Researcher: The target is the alkaline proteinase inhibitor/outer membrane lipoprotein Omp19 domain-containing protein from Sphingomonadaceae, possibly just one domain of it.

Target: MMRVRYVAGILLALAATPAAARPASEIERYYLGRYVVKTEDSARTVCRAEIAWADDVGGEFVATGCGAVPAIAESARWFFDEDKGEVRFEDPLHKSRFRLRETDAGFIAILPDESRYWFENAPKPASKPARRARRRS

Starting minibinder: DEIVEKAKKLLERFEELYEAVKSGKINTSEMEDRKRRVLKKWENQEYEKLIDLLQSYIGFYSKLLKSQEEQ

Predicted structure:
């Protein structure tokens, strides 16, 4: 009498095969690094962040001490949007949280509430020689 | 109008950097795609989006070219 012909529900029950790992492209590498997050107006240090690349998942973002700025603190992934010319950051649920754009004055993060923060590149300190130069003698 | 002038100046800077980088390395499909994307926004008169895109590409290619010259 009743035929069950259509079961809606495309169930993605399959475990996804791992994507092949790929290295970051040259433009992705341009954004890699450690950053100090600063207020736009006063350049006051708020927290630290790292834009990184993970083997088989791609863009990884780590915020440290950013609890006062939830959009930054909760972000975990990033990608470069070639069409818009900006880095876009997402939480673990792939929800967009903020974007990073290059300006004449540096990289600026723009949040959904339009608040802005500088991302200043904090390159790794070079291995510092001892003060007053190291001696072998 | 000022935005069109700014876009034109950035486009000229981008093209200079693009050609300098291209002459220093093997051509890549990514470079061709970026030039096509830039020119498409220019043709479509998307000047604000073009300026944003060009600022990112100029920053990137400037650093890449400097890296090539130091090799």
């Amino acid at each position: 009498m009743m035929r069950v012909r259509y079961v809606a529900g495309i169930l993605l029950a399959l475990a996804a095969t791992p994507a092949a790992a790929r290295p970051a492209s040259e433009i992705e590498r341009y954004y890699l690094g450690r950053y100090v997050v600063k207020t736009e107006d006063s350049a006051r240090t708020v927290c630290r962040a790292e834009i990184a690349w993970a083997d088989d998942v791609g863009g990884e973002f780590v915020a440290t001490g950013c609890g006062a700025v939830p959009a930054i603190a909760e972000s975990a992934r990033w990608f470069f949007d070639e069409d818009k010319g900006e880095v876009r950051f997402e939480d673990p649920l792939h929800k967009s949280r903020f974007r990073l754009r290059e300006t004449d004055a540096g990289f600026i993060a723009i949040l959904p509430d339009e608040s802005r923060y500088w991302f200043e590149n904090a390159p790794k300190p070079a291995s510092k020689p001892a003060r007053r130069a190291r001696r072998r003698s | 109008d000022e935005i069109v002038e700014k876009a034109k100046k950035l486009l000229e800077r981008f093209e200079e950097l693009y050609e300098a980088v291209k002459s220093g390395k093997i051509n890549t499909s990514e470079m061709e795609d970026r030039k096509r994307r830039v020119l498409k926004k220019w043709e479509n008169q998307e000047y604000e989006k073009l300026i944003d895109l060009l600022q990112s590409y100029i920053g990137f290619y400037s650093k890449l070219l400097k890296s090539q010259e130091e090799q």

Modeller: Every structure and every effect on binding here comes from computational prediction, not measurement.

Researcher: The first round is R37K. The binder's Arg37, in helix 2, lies against the target's Glu82 and forms a salt bridge with it. What does lysine do?

Modeller: It ranks far lower than the parent, the best design so far, and the complex cannot be modelled reliably. Lysine keeps the charge, so arginine's reach and broad, hydrogen-bonding tip probably matter.

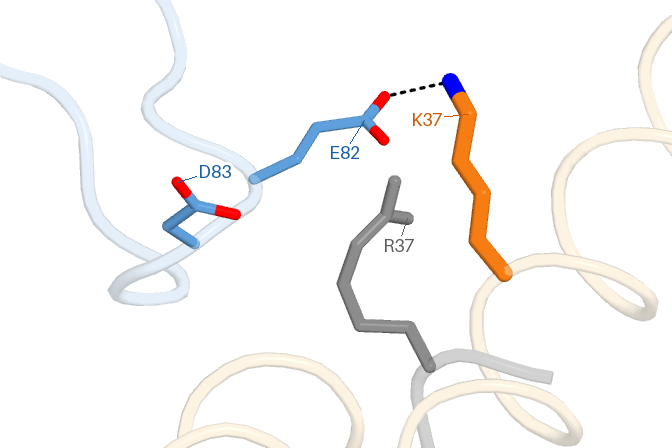
R37K beside the target's Glu82 and Asp83, with the old side chain gray, the new one orange and target residues blue. Each close-up shows one of several predicted models, with close polar atoms joined by dashes; some don't hold up in repeat predictions, and the text doesn't count them.

Researcher: Next, K41S with F60V. The binder's Lys41 bonds to both the side chain and backbone of the target's Asp83. Its Phe60, in helix 3, rests on the target's Glu26, Ile27 and Tyr30.

Modeller: The predicted effect is strongly negative, with no dependable placement. Serine loses the charge and valine shortens the hydrophobic contact, so either could be responsible.

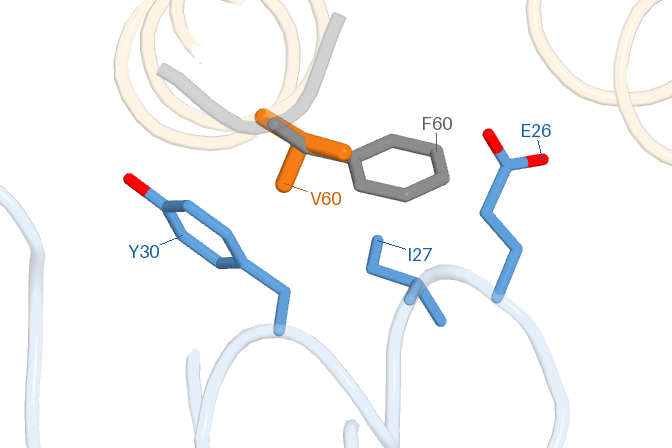
F60V with the target's Glu26, Ile27 and Tyr30.

Researcher: What about F60H alone, against those same target residues?

Modeller: That ranks far lower, and its position on the target is uncertain. Histidine's polar ring may be a poor partner for the nonpolar surfaces of Ile27 and Tyr30.

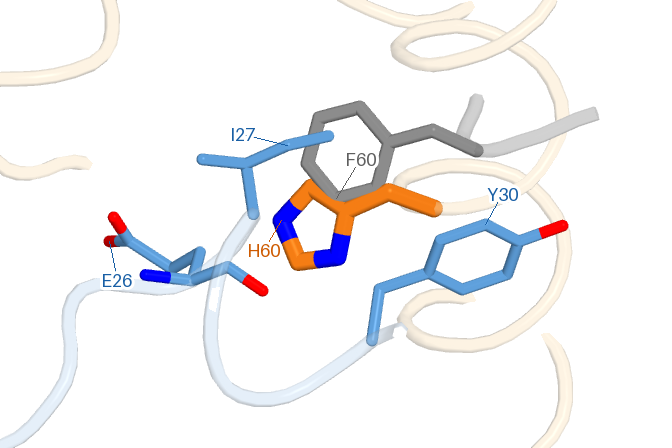
F60H beside the target's Glu26, Ile27 and Tyr30.

Researcher: K49N changes a helix 3 lysine that has no persistent target contact.

Modeller: The ranking is essentially unchanged, so the parent stays. Asn49 hydrogen-bonds to the backbone of the target's Asp83, and the binder's Leu53 replaces its Ser56 in resting against the target's Gly85. These shifts apparently add little.

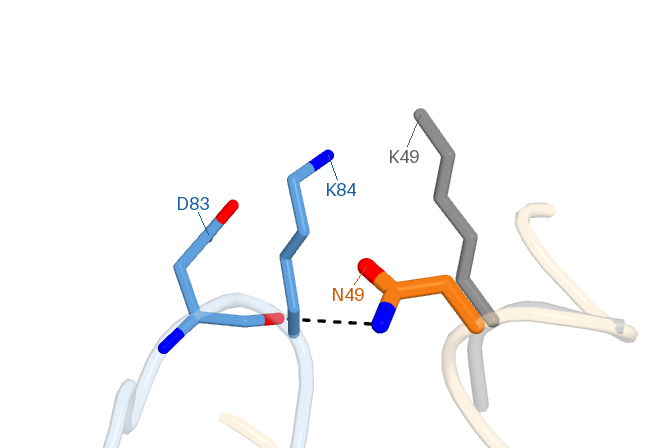
K49N near the target's Asp83 and Lys84.

Researcher: And S56R? The binder's Ser56 sits against the target's Phe80 and Gly85, hydrogen-bonding to the glycine's backbone.

Modeller: The effect is predicted to be strongly negative, and no credible complex emerges. Serine fits close to the target's strands, where arginine probably lacks room.

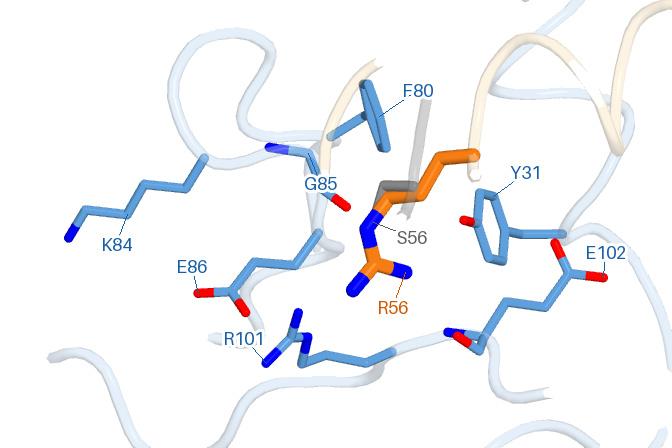
S56R among target residues including Tyr31, Phe80, Gly85 and Arg101.

Researcher: F60W puts a larger ring where the binder's phenylalanine meets the target's Glu26, Ile27 and Tyr30.

Modeller: It ranks far below the parent, without a trustworthy binding arrangement. Tryptophan may be too bulky for this patch.

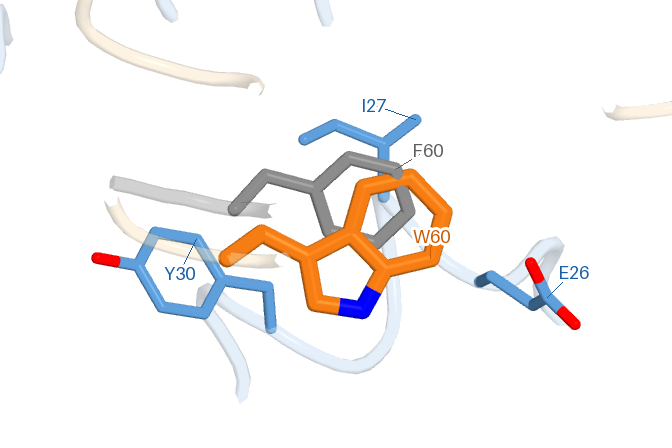
F60W against the target's Glu26, Ile27 and Tyr30.

Researcher: Now S56P with L64S. Ser56 has its contacts with the target's Phe80 and Gly85, while the binder's Leu64 only grazes the target's Glu26.

Modeller: The pair ranks much lower. Pro56 still meets Phe80 and Gly85 but loses the hydrogen bond, and Ser64 makes no lasting contact. Proline may distort helix 3, though the two edits cannot be separated.

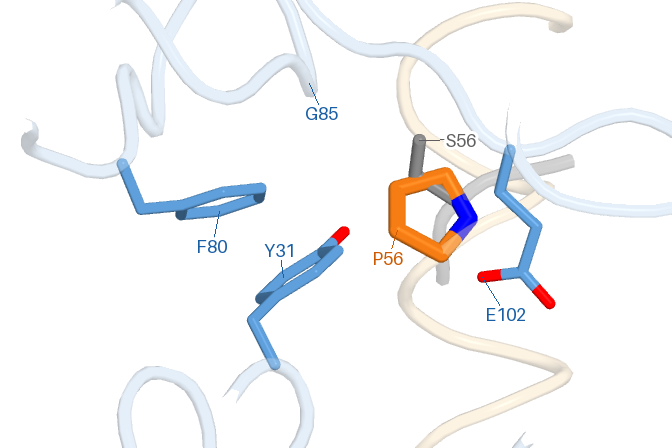
S56P with the target's Tyr31, Phe80, Gly85 and Glu102.

Researcher: How about R34E with D52N? The binder's Arg34 touches the target's Ile27 and pairs with Glu82. Its Asp52 lies against the target's Arg101 in a salt bridge.

Modeller: Their predicted effect is strongly negative. Glu34 sits near the target's like-charged Glu26, as does the binder's Glu30. Asn52 touches the target's Gly85 and hydrogen-bonds to Arg101 and the Lys84 backbone, while the binder's Tyr57 loses the target's Phe80 and Glu82. Charge repulsion is a plausible cause, but neither edit is isolated.

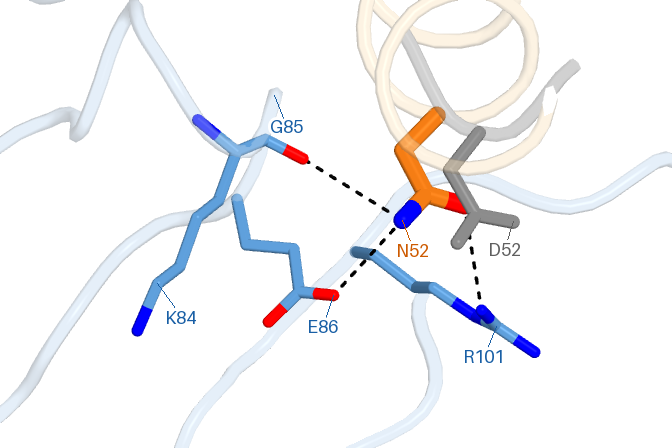
D52N near the target's Lys84, Gly85, Glu86 and Arg101.

Researcher: Then K25H with L53W. The binder's Lys25, in a loop, pairs with the target's Glu26. Its Leu53 brushes the target stretch from Glu82 to Gly85.

Modeller: This ranks far lower and yields no reliable complex. Histidine is mostly uncharged and tryptophan could crowd that stretch, so both are suspects.

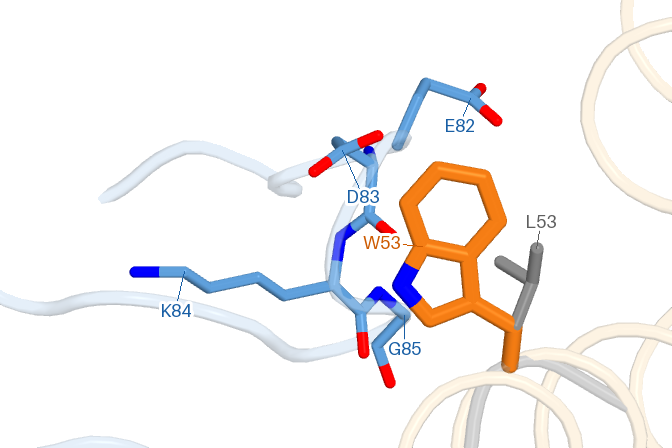
L53W, laid onto the parent's pose, beside the target's Glu82, Asp83, Lys84 and Gly85.

Researcher: G59F adds a ring where the binder's glycine makes only glancing contact with the target's Tyr30 and Glu102.

Modeller: The predicted effect is sharply negative, and the placement becomes uncertain. Helix 3 may pass too close to the target here to accommodate a large side chain.

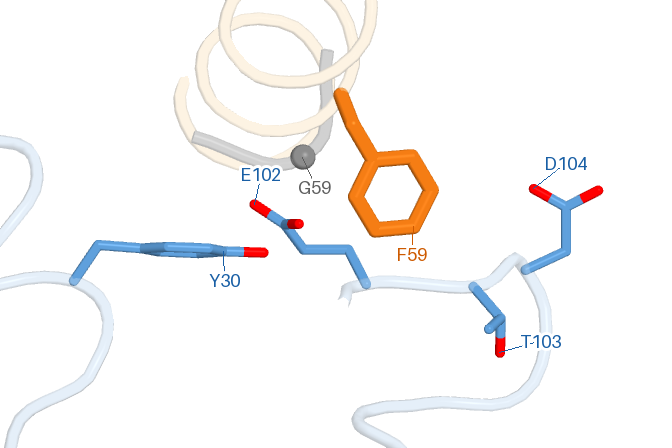
G59F with the target's Tyr30, Glu102, Thr103 and Asp104.

Researcher: What does F60L do, replacing the ring on the target's Glu26, Ile27 and Tyr30 with leucine?

Modeller: It ranks higher and becomes the parent. Leu60 keeps those partners, and the surroundings adjust. The binder's Arg34 leaves the target's Ile27 and Glu82 for a salt bridge with Glu26, and its Lys41 settles against Asp83. The binder's Glu30 also nears Glu26, and Ser56 gives up its hydrogen bond to the target's Gly85. Leucine may fill the patch more comfortably than a rigid ring.

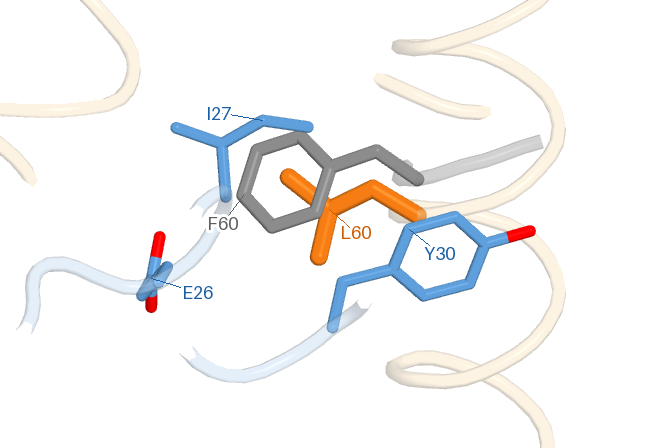
F60L with the target's Glu26, Ile27 and Tyr30.

Researcher: From that parent, R34N with L60A. Arg34 now pairs with the target's Glu26, and Leu60 covers Glu26, Ile27 and Tyr30.

Modeller: Together they rank far lower. Asn34 has no stable contact, and Ala60 reaches only Tyr30. The target's Glu82 also loses its salt bridge to the binder's Arg37 and its contact with Leu53. Lost charge and lost hydrophobic bulk could both contribute.

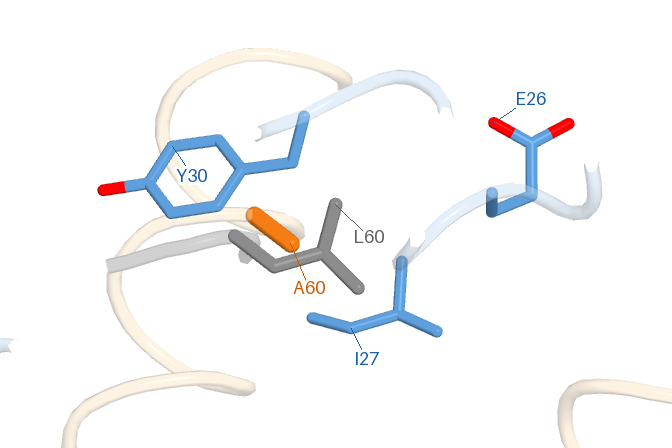
L60A beside the target's Glu26, Ile27 and Tyr30.

Researcher: And R34H with L53M? That changes the same arginine, plus a leucine that now rests on the target's Phe80, Glu82 and Gly85.

Modeller: The predicted effect is heavily negative, with no convincing arrangement. Every replacement of Arg34 so far removes its positive charge, which may matter, but each comes with a second edit.

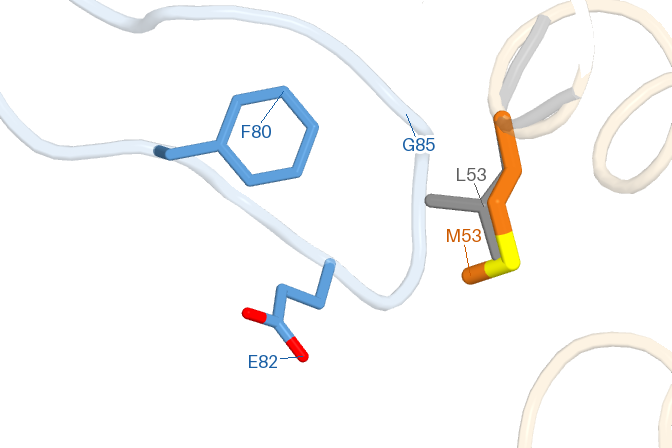
L53M, laid onto the parent's pose, with the target's Phe80, Glu82 and Gly85.

Researcher: S56T adds a methyl group. In this parent, Ser56 touches the target's Phe80 and hydrogen-bonds to Tyr31.

Modeller: It ranks much lower. Thr56 touches Phe80 and Gly85, and its hydrogen bond goes to the Gly85 backbone instead. The binder's Lys49 loses a salt bridge that it makes with the target's Asp83 in this parent, and Asp52 loses Gly85. A branched side chain may nudge helix 3 out of place.

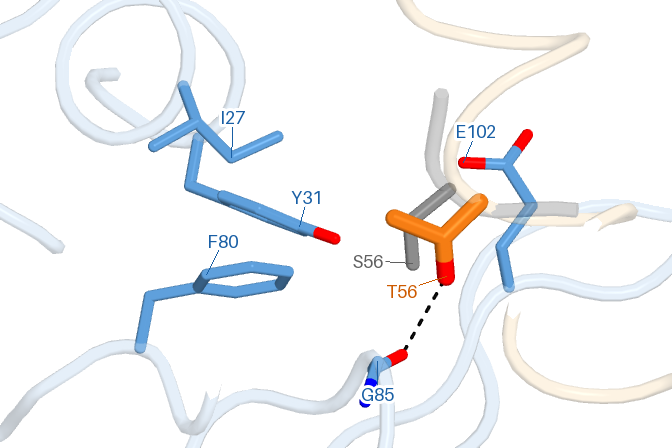
S56T among the target's Ile27, Tyr31, Phe80, Gly85 and Glu102.

Researcher: Next, D52N with S56A. Asp52 touches the target's Gly85 and has its salt bridge to Arg101, while Ser56 meets Phe80 and Tyr31.

Modeller: The predicted effect is positive, and both edits carry forward into the new parent. Asn52 stays against Gly85 and Arg101 without the salt bridge, and Ala56 keeps Phe80 without the hydrogen bond. The binder's Lys49 gains contact with the target's Lys84. A small, helix-favoring alanine may suit this tight spot, though neither edit can take the credit alone. D52N's earlier result may owe more to R34E, although the parent differs too.

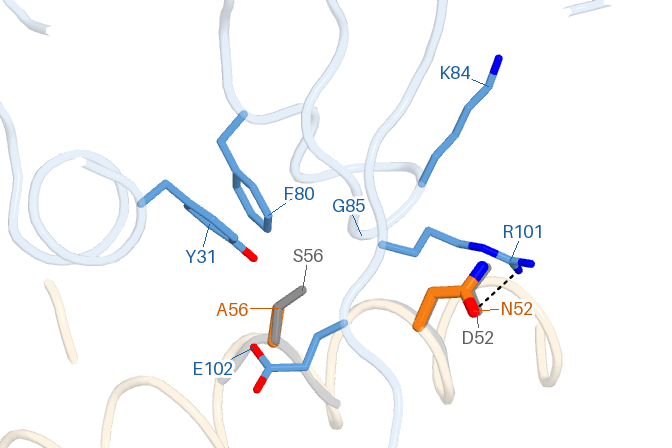
S56A and D52N with target residues including Tyr31, Phe80, Gly85 and Arg101.

Researcher: Q55R puts a positive charge where the binder's Gln55 lies against the target's Glu102.

Modeller: The predicted effect is neutral, so the edit is not kept. Arg55 touches Glu102 too, but forms no salt bridge, which may explain the lack of gain.

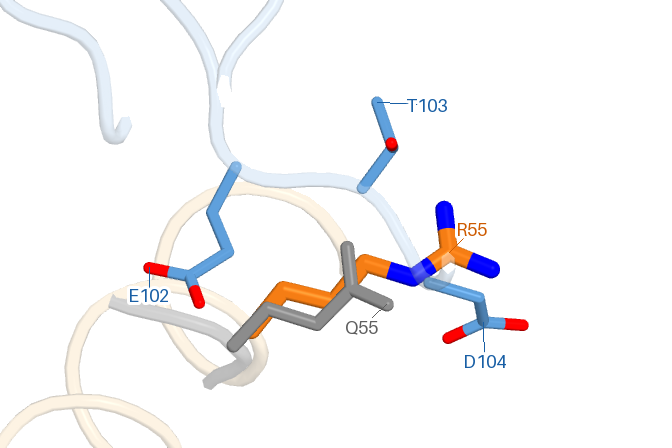
Q55R near the target's Glu102, Thr103 and Asp104.

Researcher: And I3V, in helix 1, where the isoleucine has no regular contact with the target?

Modeller: It ranks about level, and the parent stands. Val3 makes no steady contact either, so trimming it probably leaves the interface alone.

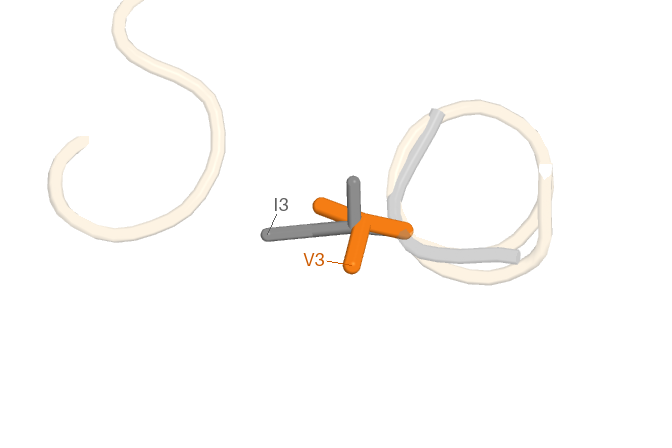
I3V, with no target residue close enough to be drawn.

Researcher: Which design is best overall?

Modeller: The one carrying F60L, D52N and S56A. It ranks far higher than the start, and its interface is predicted with confidence.

Final sequence: DEIVEKAKKLLERFEELYEAVKSGKINTSEMEDRKRRVLKKWENQEYEKLINLLQAYIGLYSKLLKSQEEQ

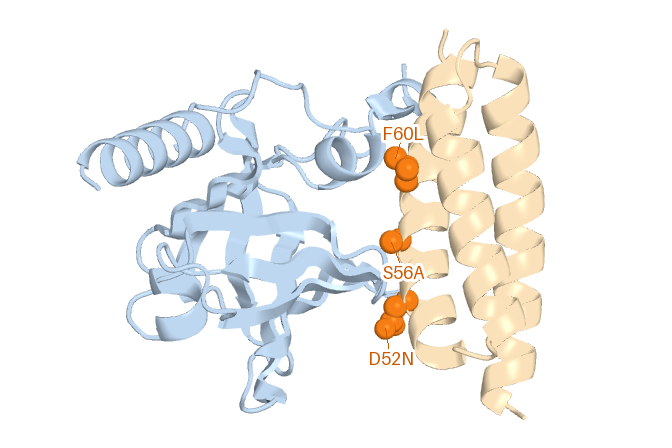
The whole final complex, with the target pale blue, the binder pale orange and side chains that differ from the start as orange spheres.

Researcher: So what does this target want from a binder?

Modeller: The predictions favor a close-fitting helix 3 flanked by positive charges. At binder position 60, they favor leucine against the target's Glu26, Ile27 and Tyr30. Phenylalanine ranks lower, histidine and tryptophan far lower, and valine and alanine fare poorly in paired edits. The binder's Leu53, Ala56 and Tyr57 cover the target's Phe80, and its Lys63 rests on Tyr30. Positions 56 and 59 appear to need small residues, and asparagine at 52 is favored alongside Ala56.

The target's acidic residues take positive partners: Lys25 and Arg34 for Glu26, Arg37 for Glu82, and Lys41 and Lys49 for Asp83. The evidence is clearest for Arg37, where even lysine ranks far lower. Positions 25, 34 and 41 change only in paired edits, while 49 tolerates asparagine in the starting design.

The predictions argue against bulk at 59, against large, branched or helix-breaking residues at 56 and, less certainly, against removing the positive charges at 25, 34 and 41.